# Reading the interface of a minibinder for UPF0235 protein J7497_12175

The starting design is a 94-residue minibinder that lays two helices against the strands and loops of its target, the bacterial UPF0235 protein J7497_12175. Every structure and binding effect here is computed, and none has been measured.

Target sequence: MAHENIRGNILNVRVTPRASSNRIQVIEQPDGTQLIRVYVTVPPEDGKANDAVIKLLAKELDIAQSSLTILSGHTSRNKKIRML

Starting design: MSEKEKIKKLEKETEKYISFMKNSLKDLKKYKKENNVEEFKEEVKVLNASYAIAMAYIKLLKGLSKNVEKWIKEAEEVIKELKELEKELEKLNQ

The two are predicted to dock like this:
Amino acid sequence: MAHENIRGNILNVRVTPRASSNRIQVIEQPDGTQLIRVYVTVPPEDGKANDAVIKLLAKELDIAQSSLTILSGHTSRNKKIRML
Amino acid sequence: MSEKEKIKKLEKETEKYISFMKNSLKDLKKYKKENNVEEFKEEVKVLNASYAIAMAYIKLLKGLSKNVEKWIKEAEEVIKELKELEKELEKLNQ
């Protein structure tokens, strides 16, 4: 089901590729913002990580993949992703 | 938020970050097996950050007179395994 503690329309995402499992970890930061760590088992190249990140977030948030847009960081592990 | 609700939140956060440490350890075992030094070093930073956050929550709970010994033991066991993995990786890359 949707990840209950994810807040806001802009997600600050840090991606770890080649992980042992696909998972999401939500970290509360001191400034009140959240860091969404996204682990994916796929390798990082050729957009494979981006596709896996979108699929995993959509599944965990119980929303359509089209509701997620990578705003920045297409080639970076640090991404800003708009929800809705 | 009541003091009882505040304590429950602190306990949930403690368990959450210890769980993050254990997950990092699984990734570290994989990266060590692959001799993936770059990803190993990055995930060590994540594990240590999770440990620091868990210990900060534990400190708050101790100040509220809650028993935290099980979480300290769990966190320290992960740190022990991390140190062993670091030694093993160093030997592979001598």

On the binder's first helix, Y17 and F20 rest against target I27, while D27, K30 and Y31 hydrogen-bond to the target loop around A19. On the second, E39 and E42 form salt bridges with target R77 and R14, E43 hydrogen-bonds to target Y39, and V46 leans on target R37.

Each design changes the template, meaning the best design so far, and is compared with it. Changes always refer to binder residues.

## Design 1: N36→Q

How does N36→Q affect binding to the target?

Result: Predicted binding is essentially unaltered. Both amides only graze target R18 from this binder loop. Binder E39 gains a salt bridge with that arginine, to no evident benefit, and the template stays.

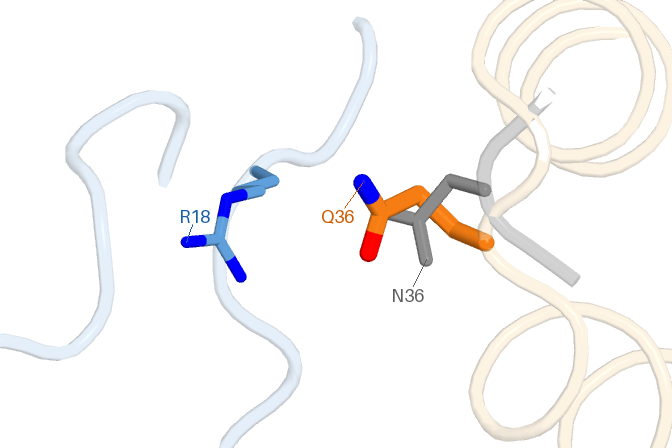
N36→Q beside target R18, with the old side chain gray, the new one orange and target residues blue. Throughout, dashed lines are the polar contacts of just the one model drawn; the text goes by what most predictions agree on, which may be fewer bonds.

## Design 2: E42→R

Does E42→R impair binding?

Result: Yes, predicted binding is impaired. Glutamate pairs with target R14, whereas arginine puts a positive charge against it, so repulsion is the likely cause. Binder Y17 and Y31 also lose their hydrogen bonds to the target backbone. The change is dropped.

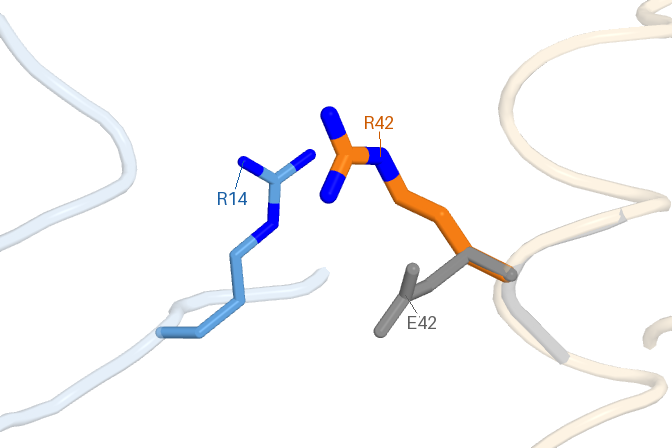
E42→R beside target R14, with the old binder laid onto the new pose.

## Design 3: K30→R

Is there any binding penalty from K30→R?

Result: None is predicted, and no bonus either. Arginine keeps the hydrogen bond to the backbone of target R18 but leaves target A19 and S20. The pose shifts: binder N23 gains hydrogen bonds to target S20 and S21, while binder K16 and Y17 lose theirs to the target backbone. These effects may cancel, and the template keeps lysine.

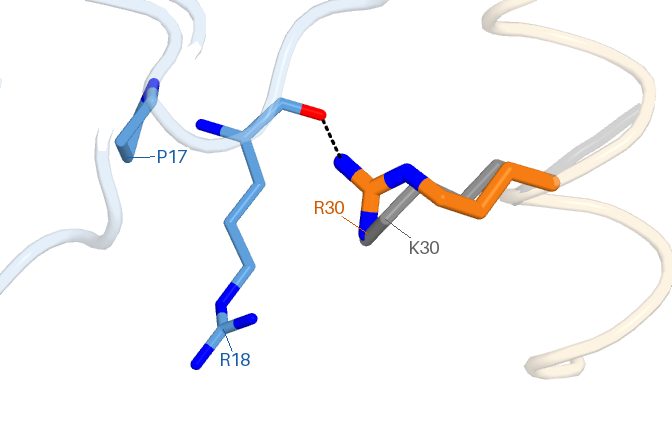
K30→R near target P17 and R18, with the old binder laid onto the new pose.

## Design 4: F20→M + K26→P

Does F20→M + K26→P tend to improve or spoil binding?

Result: The pair is predicted to spoil it badly. Methionine still lies against target Q25 and I27, and position 26 still only brushes target S20, so the contacts explain little. Proline may strain the first helix, and methionine lacks a flat ring, but this design cannot separate the two. Neither is kept.

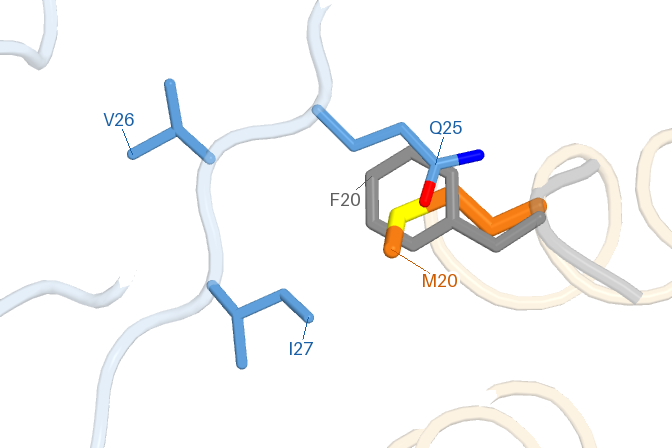
F20→M beside target Q25, V26 and I27.

## Design 5: F20→D + E39→K

Is F20→D + E39→K good or bad for binding?

Result: Very bad in the prediction, which finds no reliable placement for the binder. Aspartate puts a charge where a ring covered target Q25 and I27, and lysine replaces the acid that paired with target R77. Either could be costly, and both are discarded.

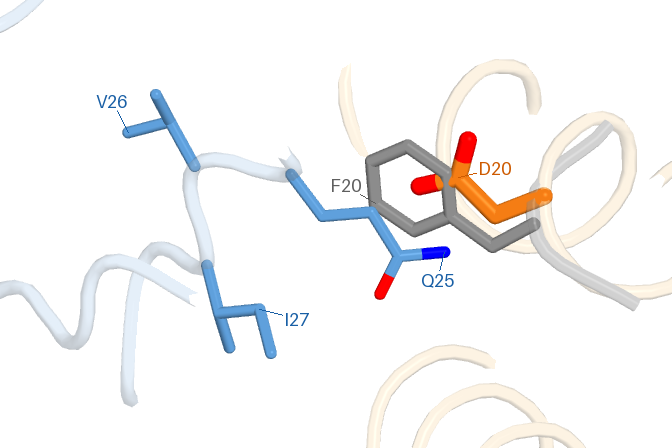
F20→D with target Q25, V26 and I27.

## Design 6: F20→M

Does F20→M alone strengthen or weaken the complex?

Result: It is predicted to weaken it greatly, leaving the pose uncertain. The loss therefore needs no proline at position 26. Being hydrophobic seems insufficient here, and target Q25 and I27 probably favor phenylalanine's broad, rigid ring. The template keeps F20.

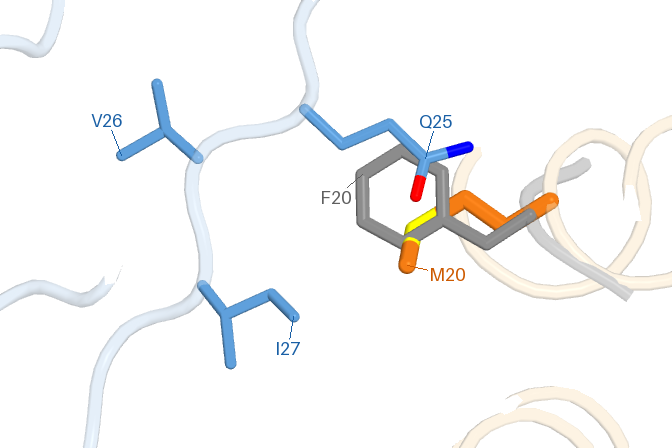
F20→M with target Q25, V26 and I27.

## Design 7: V46→A

What effect does V46→A have on binding?

Result: A favorable one, as predicted binding improves. Alanine still touches target R37. Elsewhere, binder Y31 settles against target R18, binder E39 meets target P17, and binder E38 pairs with target R77, though binder N23 slips off target R23. The smaller side chain may let the second helix seat differently. This becomes the template.

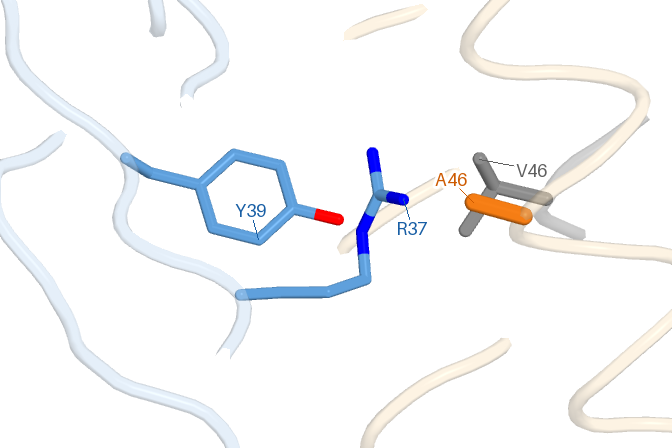
V46→A beside target R37 and Y39.

## Design 8: F20→Y + E42→Q + I53→H

Does F20→Y + E42→Q + I53→H impair binding?

Result: Yes, severely in the prediction, with no dependable pose. Tyrosine adds a hydroxyl to the ring facing target Q25 and I27, glutamine removes the charge that paired with target R14, and histidine replaces a side chain that skimmed target I27 and E28. The blame cannot be divided, and the template stands.

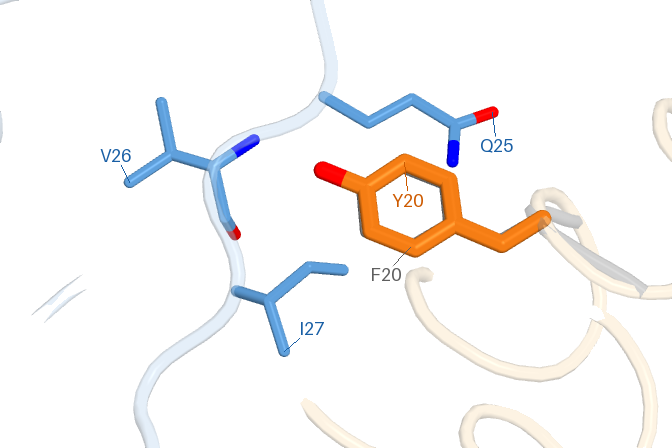
F20→Y near target Q25, V26 and I27, with the variant laid onto the earlier design's pose.

## Design 9: E39→L + S50→D

Does E39→L + S50→D carry a binding penalty?

Result: No, it brings a predicted bonus. Leucine gives up the salt bridge with target R77 but nestles against target P17 and R18, whose carbon atoms can suit a nonpolar neighbor. Position 50, previously without a lasting contact, now forms a salt bridge with target R37. Either or both may help, and both enter the template.

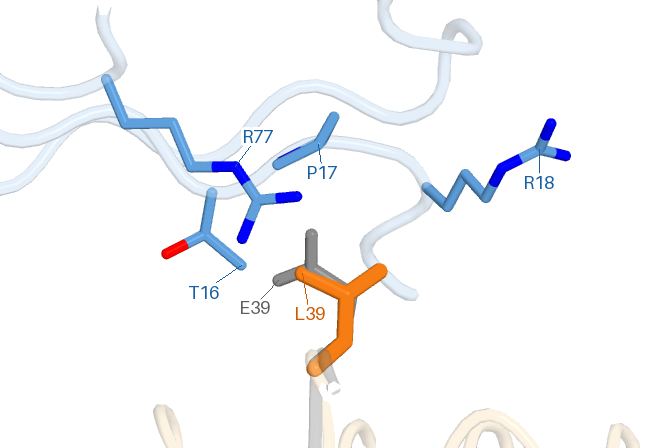
E39→L among target T16, P17, R18 and R77.

## Design 10: A46→S

Is A46→S likely to improve or spoil binding?

Result: It seems to do neither in the model. In this template, alanine makes only glancing contact with target R37 and Y39. Serine does the same, and its hydroxyl gains no hydrogen bond to the target. The template is unchanged.

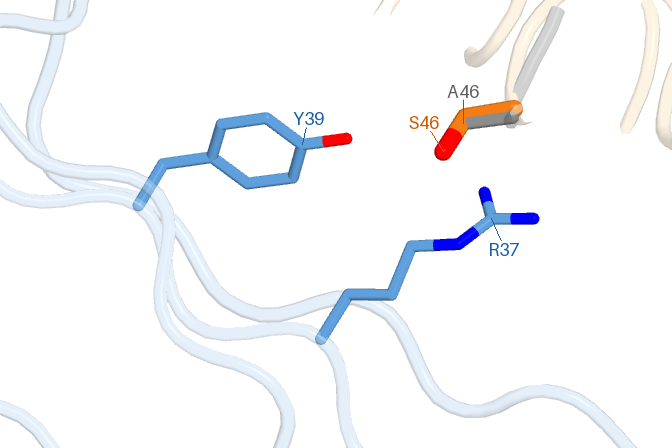
A46→S beside target R37 and Y39.

## Design 11: Y17→H + A46→V + A49→K

Is Y17→H + A46→V + A49→K good or bad for binding?

Result: Good, by the prediction. Histidine stays against target I27 but loses tyrosine's hydrogen bond to the backbone of target E28. Valine restores fuller contact with target R37, which position 49 hardly reaches before or after. Binder D27 also gains contact with target Y39.

No single change can take the credit, and all three join the template. Valine's return suggests that the preferred size at position 46 may depend on its neighbors.

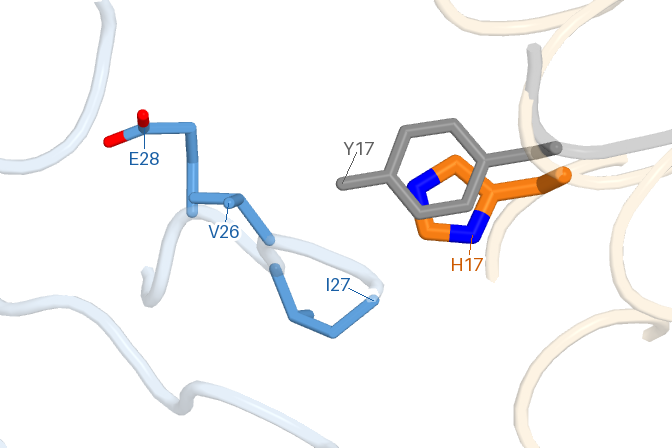
Y17→H beside target V26, I27 and E28.

## Design 12: K26→E

Does K26→E strengthen or weaken the complex?

Result: It is predicted to do neither. Both side chains sit at the fringe of the interface, just brushing target S20, which may be why reversing the charge matters so little. The template keeps lysine.

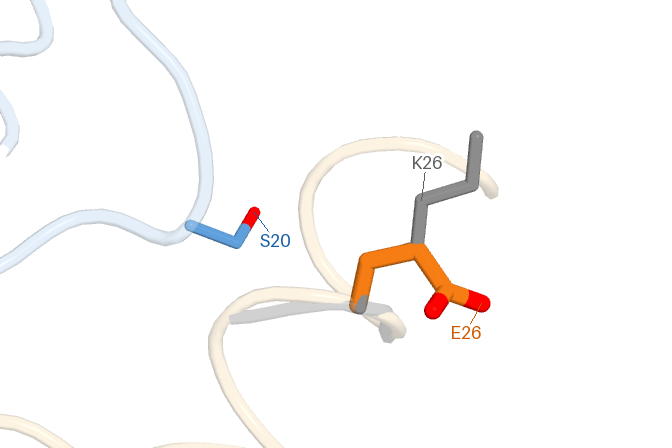
K26→E beside target S20.

## Design 13: H17→Y + F20→W + D27→S

How does H17→Y + F20→W + D27→S affect binding?

Result: Predicted binding suffers greatly, and the binder's position becomes unclear. Tyrosine has worked at 17 before, so suspicion falls more on the others. Tryptophan may crowd target Q25 and I27, while serine cannot reproduce aspartate's salt bridge with target R23 and may miss its hydrogen bonds to target S20. None is adopted.

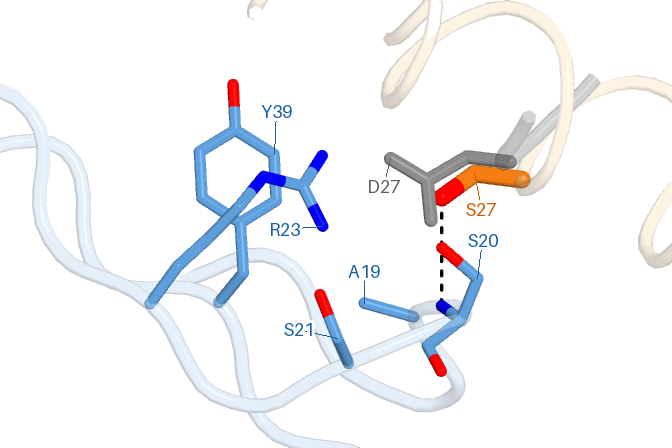
D27→S with target A19, S20, S21, R23 and Y39.

## Design 14: K16→V + S24→W + D27→E

Does K16→V + S24→W + D27→E impair binding?

Result: Yes, the predicted damage is large, and no trustworthy pose emerges. Valine's side chain cannot make lysine's hydrogen bond to the backbone of target V26. Tryptophan adds bulk near target R23 and Y39, and glutamate keeps the charge but may overreach target S20. Their separate effects are unknown, and the template stays.

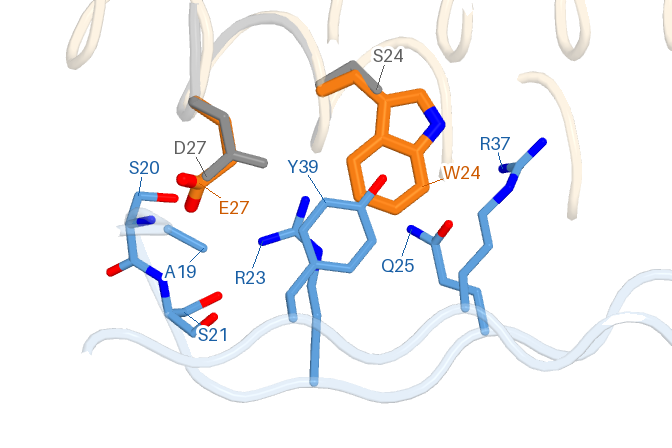
D27→E and S24→W near target A19, S20, R23, Q25 and Y39, with the variant laid onto the earlier design's pose.

## Design 15: Y31→V + E42→D

Is there a binding penalty from Y31→V + E42→D?

Result: Yes, a heavy one is predicted. Valine loses tyrosine's hydrogen bond to the backbone of target P17 and its contact with target R18. Binder L39 also leaves target P17, and binder D27 leaves target Y39. Aspartate still pairs with target R14 and adds target R77, so losing the tyrosine is the likelier cause, though it is not tested alone. Both changes are dropped.

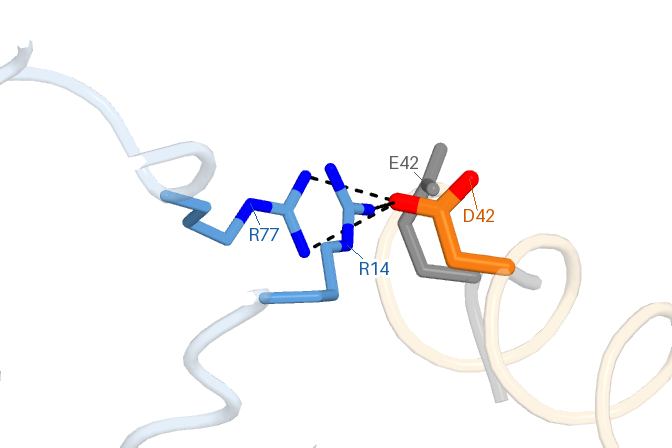
E42→D beside target R14 and R77.

## Design 16: N23→D + D27→V

Does N23→D + D27→V tend to improve or spoil binding?

Result: It spoils predicted binding badly, with no convincing pose. Valine offers neither hydrogen bonds to target S20 nor a charge for target R23. An acid at 23, where asparagine only grazed target R23 and Q25, apparently cannot compensate and may do harm itself. The template stands.

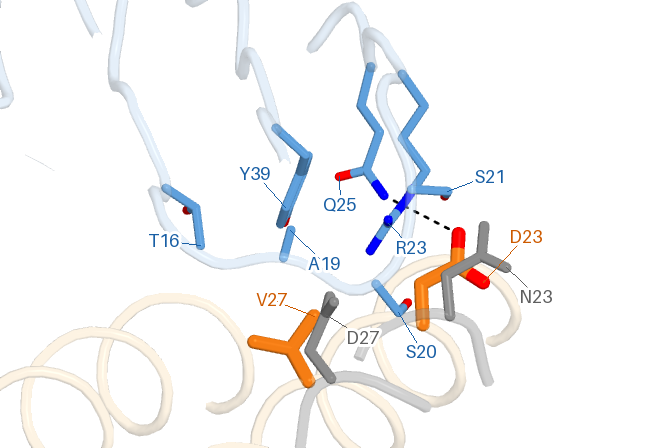
D27→V and N23→D near target A19, S20, R23, Q25 and Y39.

## Design 17: S24→Y

Is S24→Y good or bad for binding?

Result: Very bad, according to the prediction. Serine scarcely meets target R23 and Y39, whereas tyrosine lies against target Q25 and Y39 and hydrogen-bonds to the former. Binder E43 gains a salt bridge with target R23, but binder H17 comes off target I27. These contacts do not readily explain so large a loss, though the ring may wedge the first helix out of place. The change is not kept.

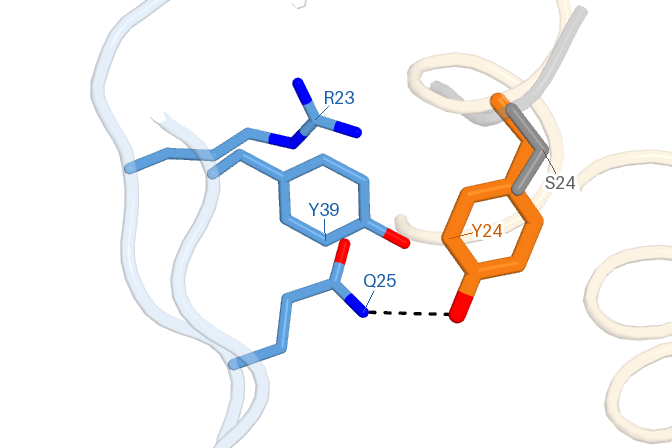
S24→Y beside target R23, Q25 and Y39.

## What this target wants from a binder

Design 11 is the best overall, with a confidently modelled interface and far better predicted binding than the start. It carries Y17→H + E39→L + A49→K + S50→D, with position 46 back at valine.

Final design: MSEKEKIKKLEKETEKHISFMKNSLKDLKKYKKENNVELFKEEVKVLNKDYAIAMAYIKLLKGLSKNVEKWIKEAEEVIKELKELEKELEKLNQ

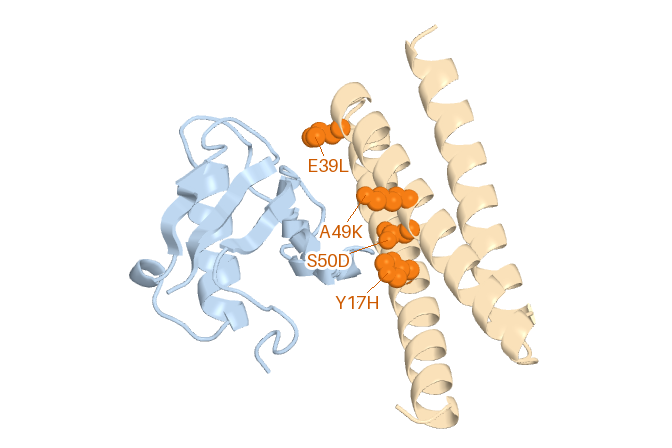
The final complex, with the target pale blue, the binder pale orange and side chains that differ from the start as orange spheres.

On the binder's first helix, the predictions favor phenylalanine at 20 over target Q25 and I27, with histidine or tyrosine beside it at 17. They favor aspartate at 27 for target S20 and R23, and tyrosine at 31 for target P17 and R18, although both are only ever replaced alongside other changes. Lysines at 16 and 30 bond to the target backbone, and arginine serves about equally at 30.

On the second helix, they favor an acid at 42 for target R14, and leucine at 39 against target P17 and R18 together with aspartate at 50 for target R37. The best design also keeps E43 bonded to target Y39 and a compact side chain at 46 against target R37.

The predictions argue against a positive charge at 42, a bulky ring at 24, and replacing F20, even with methionine. Glutamate at 26 and glutamine at 36, both on the fringe, make little predicted difference.